User: What is the target?

Reply: It is an HMA (heavy-metal-associated) domain-containing protein from Pseudomonadota, possibly one domain of a longer chain.

User: Here is its sequence: MCGEHQHNAACASEPAVSGVRFKVADMTCDHCAGTIRKAFATTMPGTEISIDLASREVTVAGDAAVAAETLRTAGYEPQPIG

And here is the starting binder, a nanobody: QVQLQESGGGLVQAGGSLRLTCALSERNDNIRLLGWFRQPPGKEREFVASLFLSIGITHYTDSVKGRFTISRDNAENTLYLQMNSLKTEDTAVYYCAAGALLGAGPHGFKVYWGQGTQVTVSS

Where is the site?

Reply: Mainly on two target helices, one carrying Lys38, Ala39, Thr42 and Thr43, the other Val66, Glu69, Thr70, Thr73 and Ala74. Numbering is sequential along each chain, not by an antibody scheme. All structures and binding changes here are computed, not measured in a lab.

User: Binder His59 in CDR2 touches target Val66, and Val111 in CDR3 touches target Thr42. Would H59Y+V111Q make the complex more or less stable?

Reply: Less stable, by prediction. No reliable pose emerges, so neither mutation can be singled out.

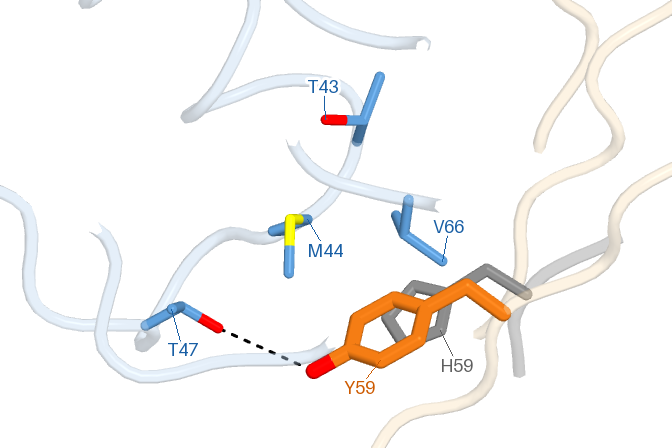
H59Y near target Thr43, Met44, Thr47 and Val66, with the old side chain gray, the new one orange and target residues blue. Dashes in these pictures mark polar contacts in a single prediction; some don't hold up in repeat predictions, and the text doesn't count them.

User: Ile57 in CDR2 rests against target Glu69. Does I57L tend to improve or spoil binding?

Reply: It is predicted to improve it greatly, and becomes the current lead. Leu57 reaches target Ala65 and Val66 as well as Glu69. Leucine branches farther from the backbone than isoleucine, which probably fits this nonpolar patch better.

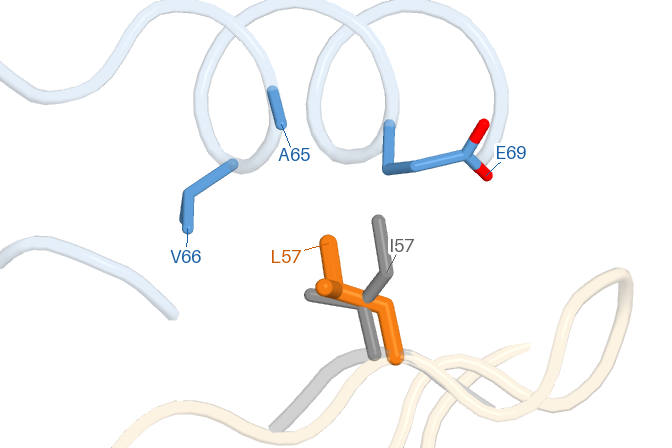
I57L with target Ala65, Val66 and Glu69.

User: Phe109 in CDR3 lies against target Ala39 and Thr73. Which binds more tightly, F109A or the current lead?

Reply: The current lead is expected to, by far. The variant has no dependable pose. The ring bridges both helices, and a methyl group probably leaves that space unfilled.

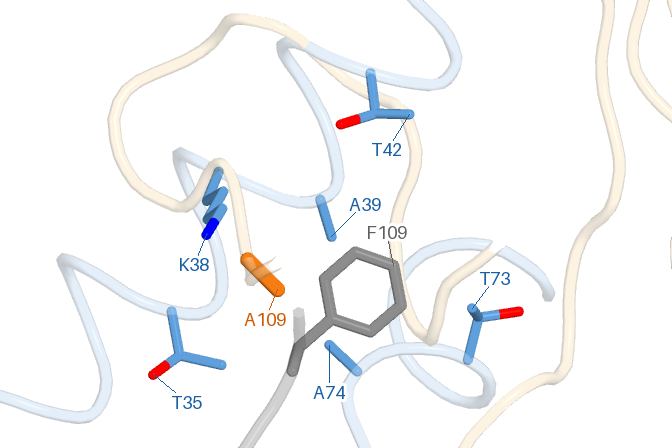
F109A laid onto the earlier pose, with target Thr35, Lys38, Ala39, Thr42, Thr73 and Ala74.

User: Arg32 in CDR1 touches target Thr73, Phe52 in CDR2 covers target Thr43, Val66, Glu69 and Thr70, and His59 meets Val66. Is R32Y+F52S+H59T an upgrade?

Reply: No, a large predicted downgrade, and the binder docks differently. Tyr32 hydrogen-bonds to the target's Thr43 backbone and touches Val66, Thr59 moves to target Gly46, and Ser52 has no lasting contact. Losing the ring at 52 may contribute.

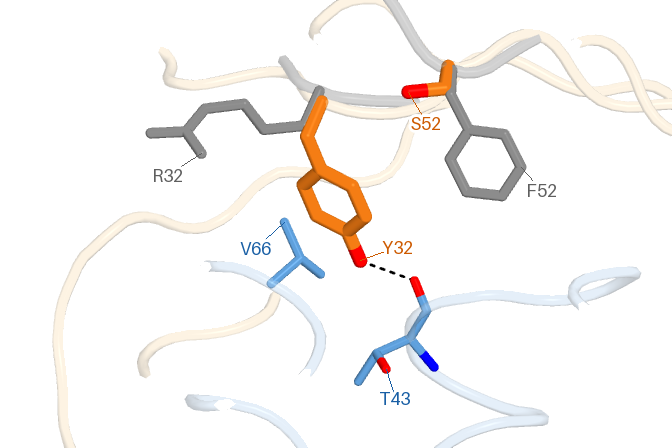
F52S+R32Y with target Thr43 and Val66, the old binder laid onto the new pose.

User: Beside Phe52, Ser54 hydrogen-bonds to target Glu69, while Pro106 in CDR3 touches target Gly75 and Tyr76. What does F52L+S54N+P106G do to affinity?

Reply: It sharply reduces predicted affinity, leaving no credible pose. A smaller side chain at 52 or a floppier CDR3 could be responsible, but the effects cannot be separated.

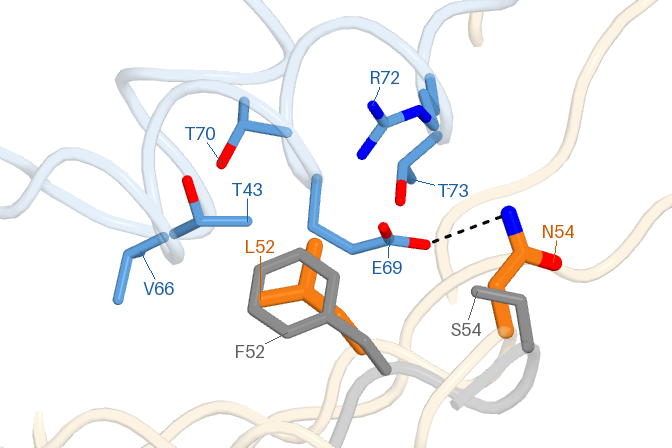
F52L+S54N with target Thr43, Val66, Glu69, Thr70, Arg72 and Thr73.

User: Ile55 in CDR2 touches target Glu69, and Phe109 spans target Ala39 and Thr73. Is I55Y+F109N favourable or unfavourable?

Reply: Strongly unfavourable in the prediction, with no settled pose. Polar asparagine seems a poor substitute for the ring, though Tyr55 may share the blame.

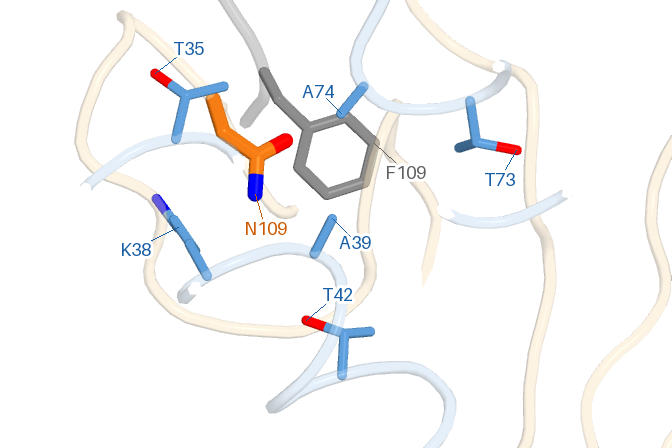
F109N laid onto the earlier pose, with target Thr35, Lys38, Ala39, Thr42, Thr73 and Ala74.

User: Leu57 covers target Ala65, Val66 and Glu69, and Leu101 in CDR3 touches target Ala74 and Gly75. Would L57W+L101H make the complex more or less stable?

Reply: Much less stable, as modelled, and the pose is uncertain. Tryptophan may be too bulky, or histidine too polar for its small nonpolar neighbours.

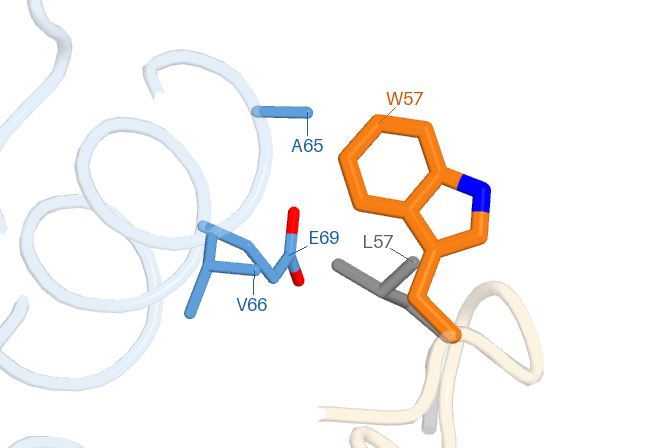
L57W with target Ala65, Val66 and Glu69.

User: Ser54 hydrogen-bonds to target Glu69, and Lys110 in CDR3 grazes target Lys38. Does S54R+K110E improve or spoil binding?

Reply: It improves predicted binding, and the pair joins the current lead. Arg54 forms a salt bridge with Glu69, despite lying near the target's positive Arg72, and Glu110 forms one with Lys38. Matching the target's charges probably helps, though each mutation's share is unknown.

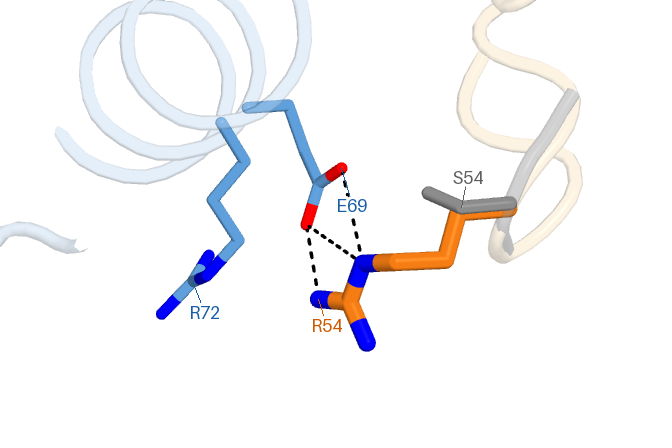
S54R with target Glu69 and Arg72.

User: Leu57 covers target Ala65, Val66 and Glu69, and His59 meets Val66. Phe109 touches target Lys38, Ala39 and Thr73, with a backbone hydrogen bond to Lys38. Which binds more tightly, L57V+H59Q+F109I or the current lead?

Reply: The current lead, by a wide computed margin. Val57 keeps only Val66, Ile109 trades Lys38 for target Ala74, and Glu110 loses its salt bridge. Gln59 gains a hydrogen bond to the target's Thr43 backbone, but the gains apparently do not offset the losses.

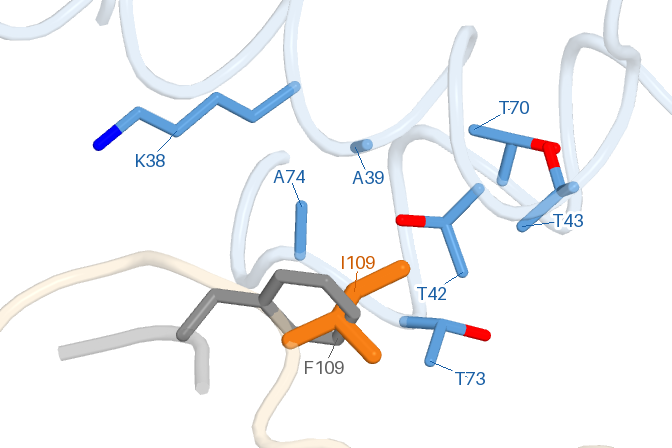
F109I with target Lys38, Ala39, Thr42, Thr43, Thr70, Thr73 and Ala74.

User: Leu33 in CDR1 touches target Thr43, and Leu57 sits on the Ala65 patch. Is L33T+L57V an upgrade?

Reply: No, a steep predicted downgrade, without a trustworthy pose. Valine may again be too short at 57, although Thr33 also removes nonpolar surface.

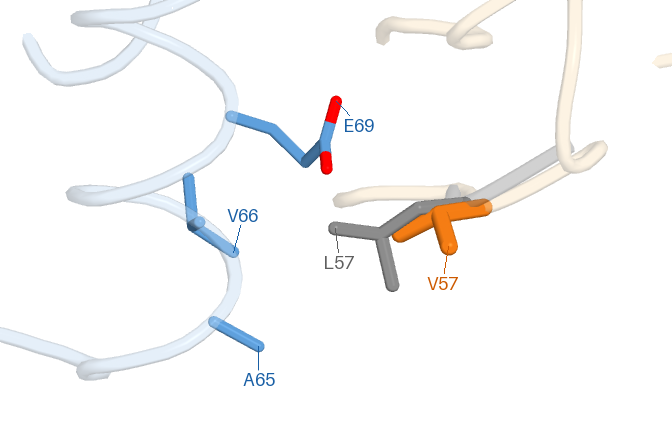
L57V laid onto the earlier pose, with target Ala65, Val66 and Glu69.

User: His59 touches target Val66, and Pro106 touches target Gly75. What does H59V+P106L do to affinity?

Reply: It reduces modelled affinity. Val59 still meets Val66, but Leu106 finds no stable partner, and Leu57 slips off target Ala65 and Glu69. That indirect loss may matter.

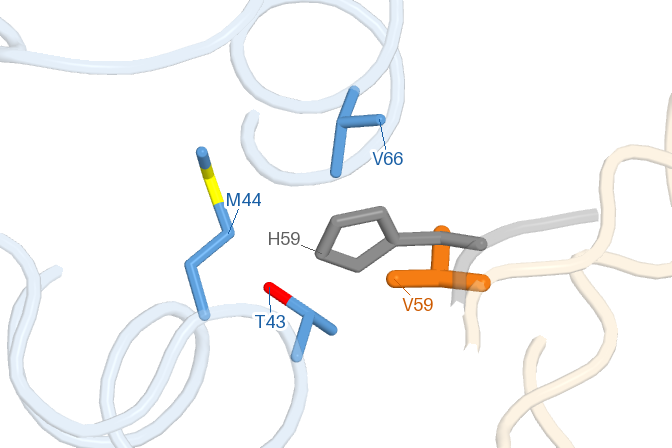
H59V with target Thr43, Met44 and Val66.

User: Phe52 covers target Thr43, Val66, Glu69 and Thr70. Is F52H favourable or unfavourable?

Reply: Very unfavourable, the prediction says, and no convincing pose remains. Since this mutation stands alone, it suggests that a smaller, polar ring cannot replace phenylalanine between the helices.

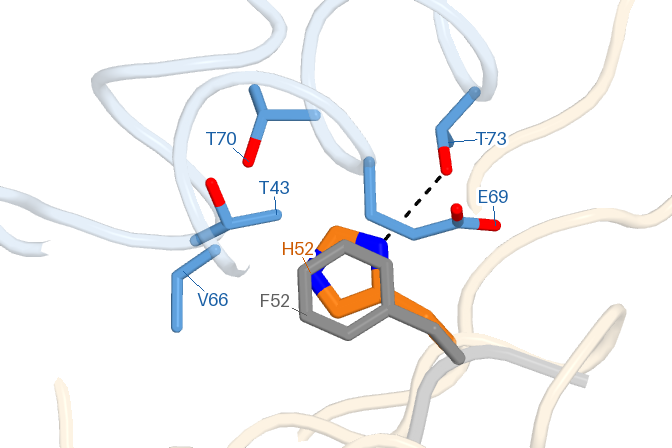
F52H with target Thr43, Val66, Glu69, Thr70 and Thr73.

User: Leu33 touches target Thr43, while Gly99 and Gly103 in CDR3 make no regular contact. Would L33V+G99I+G103P make the complex more or less stable?

Reply: More stable, by prediction, so all three enter the current lead. Val33 shifts to target Thr73, and Ile99 lies against target Thr42 and Thr73, plausibly filling a gap. Pro103 stays off the target but may stiffen the loop. Binder Gly108 gains a backbone hydrogen bond with target Ala74, while Phe109 loses its bond to Lys38 and its contact with Thr73. No single mutation can take the credit.

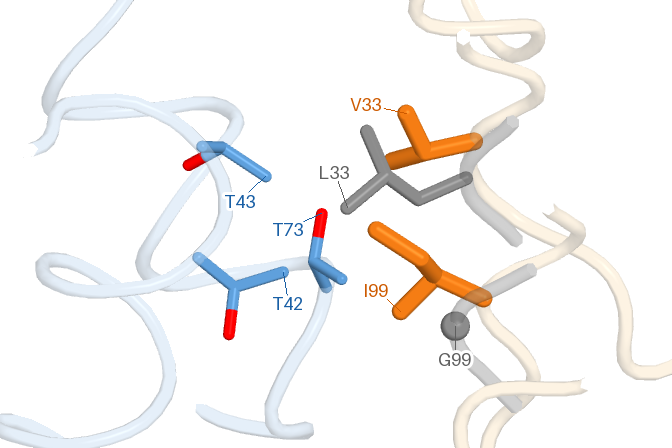
L33V+G99I with target Thr42, Thr43 and Thr73.

User: Phe52 now touches target Thr43, Val66 and Glu69, His59 meets Val66, and Phe109 covers target Lys38, Ala39 and Ala74. Does F52Y+H59L+F109M improve or spoil binding?

Reply: It is expected to spoil it badly. Tyr52 adds hydrogen bonds to target Thr43 and Thr70, Leu59 moves to target Met44, and Met109 swaps Ala74 for Thr73. Leu57 loses target Ala65. The contacts do not readily explain so large a drop.

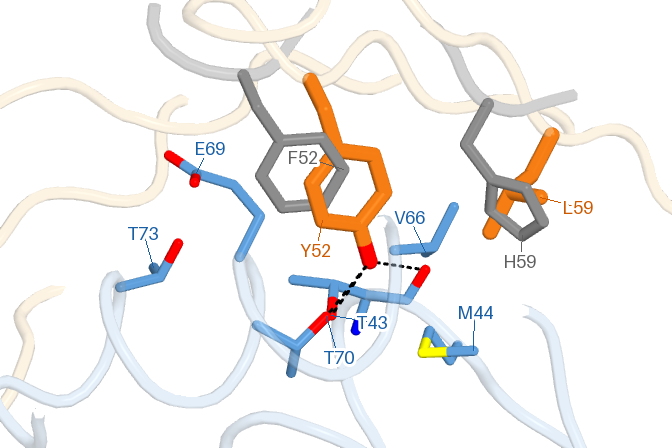
F52Y+H59L with target Thr43, Met44, Val66, Glu69, Thr70 and Thr73.

User: His107 in CDR3 touches target Asp26, Gly75 and Tyr76, and Val111 brushes target Thr42. Which binds more tightly, H107A+V111S or the current lead?

Reply: The current lead, by a large predicted gap. Ala107 no longer reaches Asp26, Ser111 loses its light contact, and binder Leu101 leaves target Ala74. The smaller side chains may give CDR3 less support.

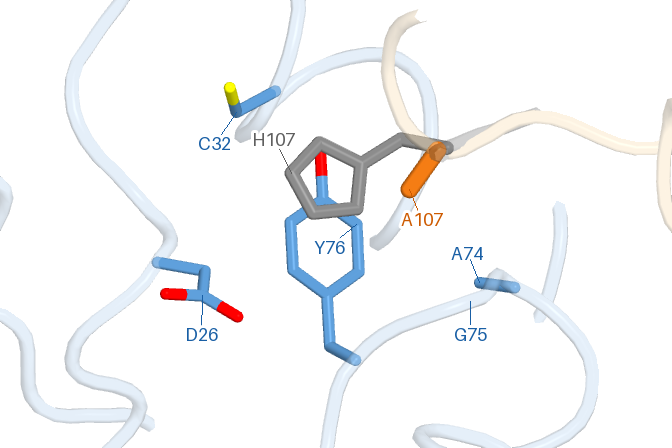
H107A with target Asp26, Cys32, Ala74, Gly75 and Tyr76.

User: Gly108 shares a backbone hydrogen bond with target Ala74, and Phe109 covers target Lys38, Ala39 and Ala74. Is G108N+F109W an upgrade?

Reply: No, a computed downgrade. Trp109 extends to target Thr35, but Asn108 loses the hydrogen bond and Leu101 loses Ala74. Glycine may permit a backbone shape that the loop needs, or the bigger ring may displace it.

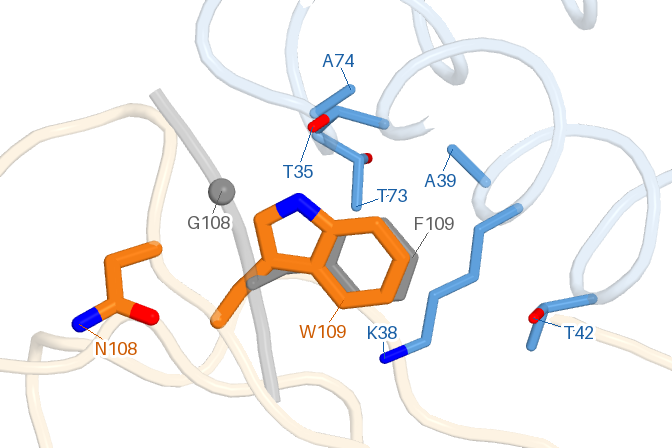
F109W+G108N with target Thr35, Lys38, Ala39, Thr42, Thr73 and Ala74.

User: Asn28 in CDR1 has no consistent target contact, and Ile55 touches target Glu69. What does N28S+I55V do to affinity?

Reply: It leaves predicted affinity about the same, so the current lead stays. Ser28 remains off the target and Val55 still meets Glu69, suggesting that isoleucine's extra carbon contributes little.

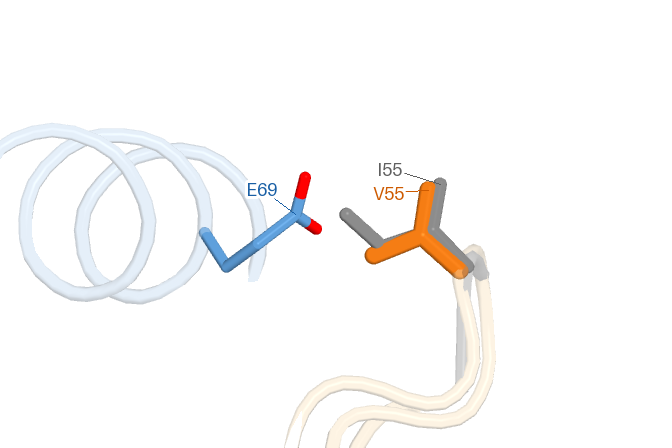
I55V with target Glu69.

User: Arg32 touches target Thr73, Ile55 touches target Glu69, and Phe109 covers target Lys38, Ala39 and Ala74. Is R32K+I55F+F109W favourable or unfavourable?

Reply: Highly unfavourable, as modelled. Lys32 only skims Thr73, Phe55 keeps Glu69, and Trp109 trades Ala74 for target Thr42 and Thr73. Binder Ile99 loses Thr73 and His59 loses target Val66. The larger rings may disturb neighbouring packing.

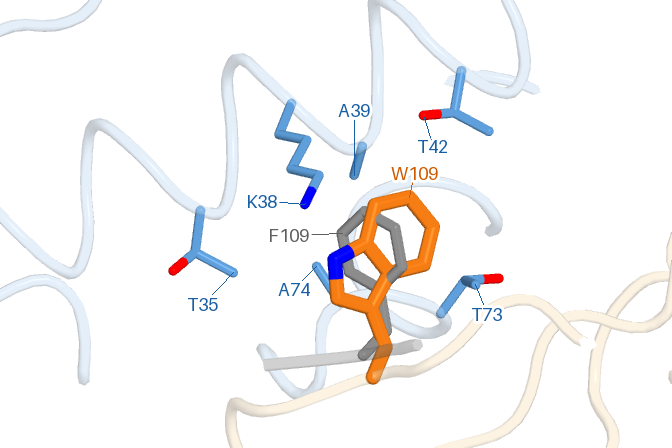
F109W with target Thr35, Lys38, Ala39, Thr42, Thr73 and Ala74.

User: Which design is best overall?

Reply: The one carrying L33V+S54R+I57L+G99I+G103P+K110E. It is predicted to bind far better than the start, with a confidently modelled interface.

Its sequence is: QVQLQESGGGLVQAGGSLRLTCALSERNDNIRVLGWFRQPPGKEREFVASLFLRIGLTHYTDSVKGRFTISRDNAENTLYLQMNSLKTEDTAVYYCAAIALLPAGPHGFEVYWGQGTQVTVSS

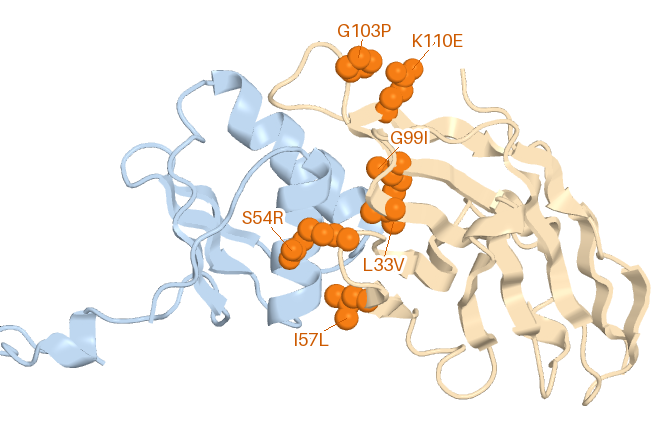
The whole final complex, target pale blue and binder pale orange, with side chains that differ from the start as orange spheres.

User: What does this target want from a binder?

Reply: The predictions favour well-fitted nonpolar side chains across both helices. The clearest evidence, from single mutations, supports binder Phe52 against target Thr43, Val66 and Glu69, Leu57 against Ala65, Val66 and Glu69, and Phe109 against Lys38, Ala39 and Ala74.

Combined mutations support Val33 and Ile99 near target Thr73, Pro103 within CDR3, and Arg54 opposite target Glu69. Glu110 arrived with Arg54, but its salt bridge is not among the final design's contacts. The predictions also favour keeping binder His59, Leu101, His107 and Gly108, although none was changed alone. Position 55 appears to accept isoleucine or valine.

They argue against replacing either phenylalanine, whether with something smaller, more polar or larger, and against valine or tryptophan at 57. Extra hydrogen bonds did not rescue variants that disturbed this packing.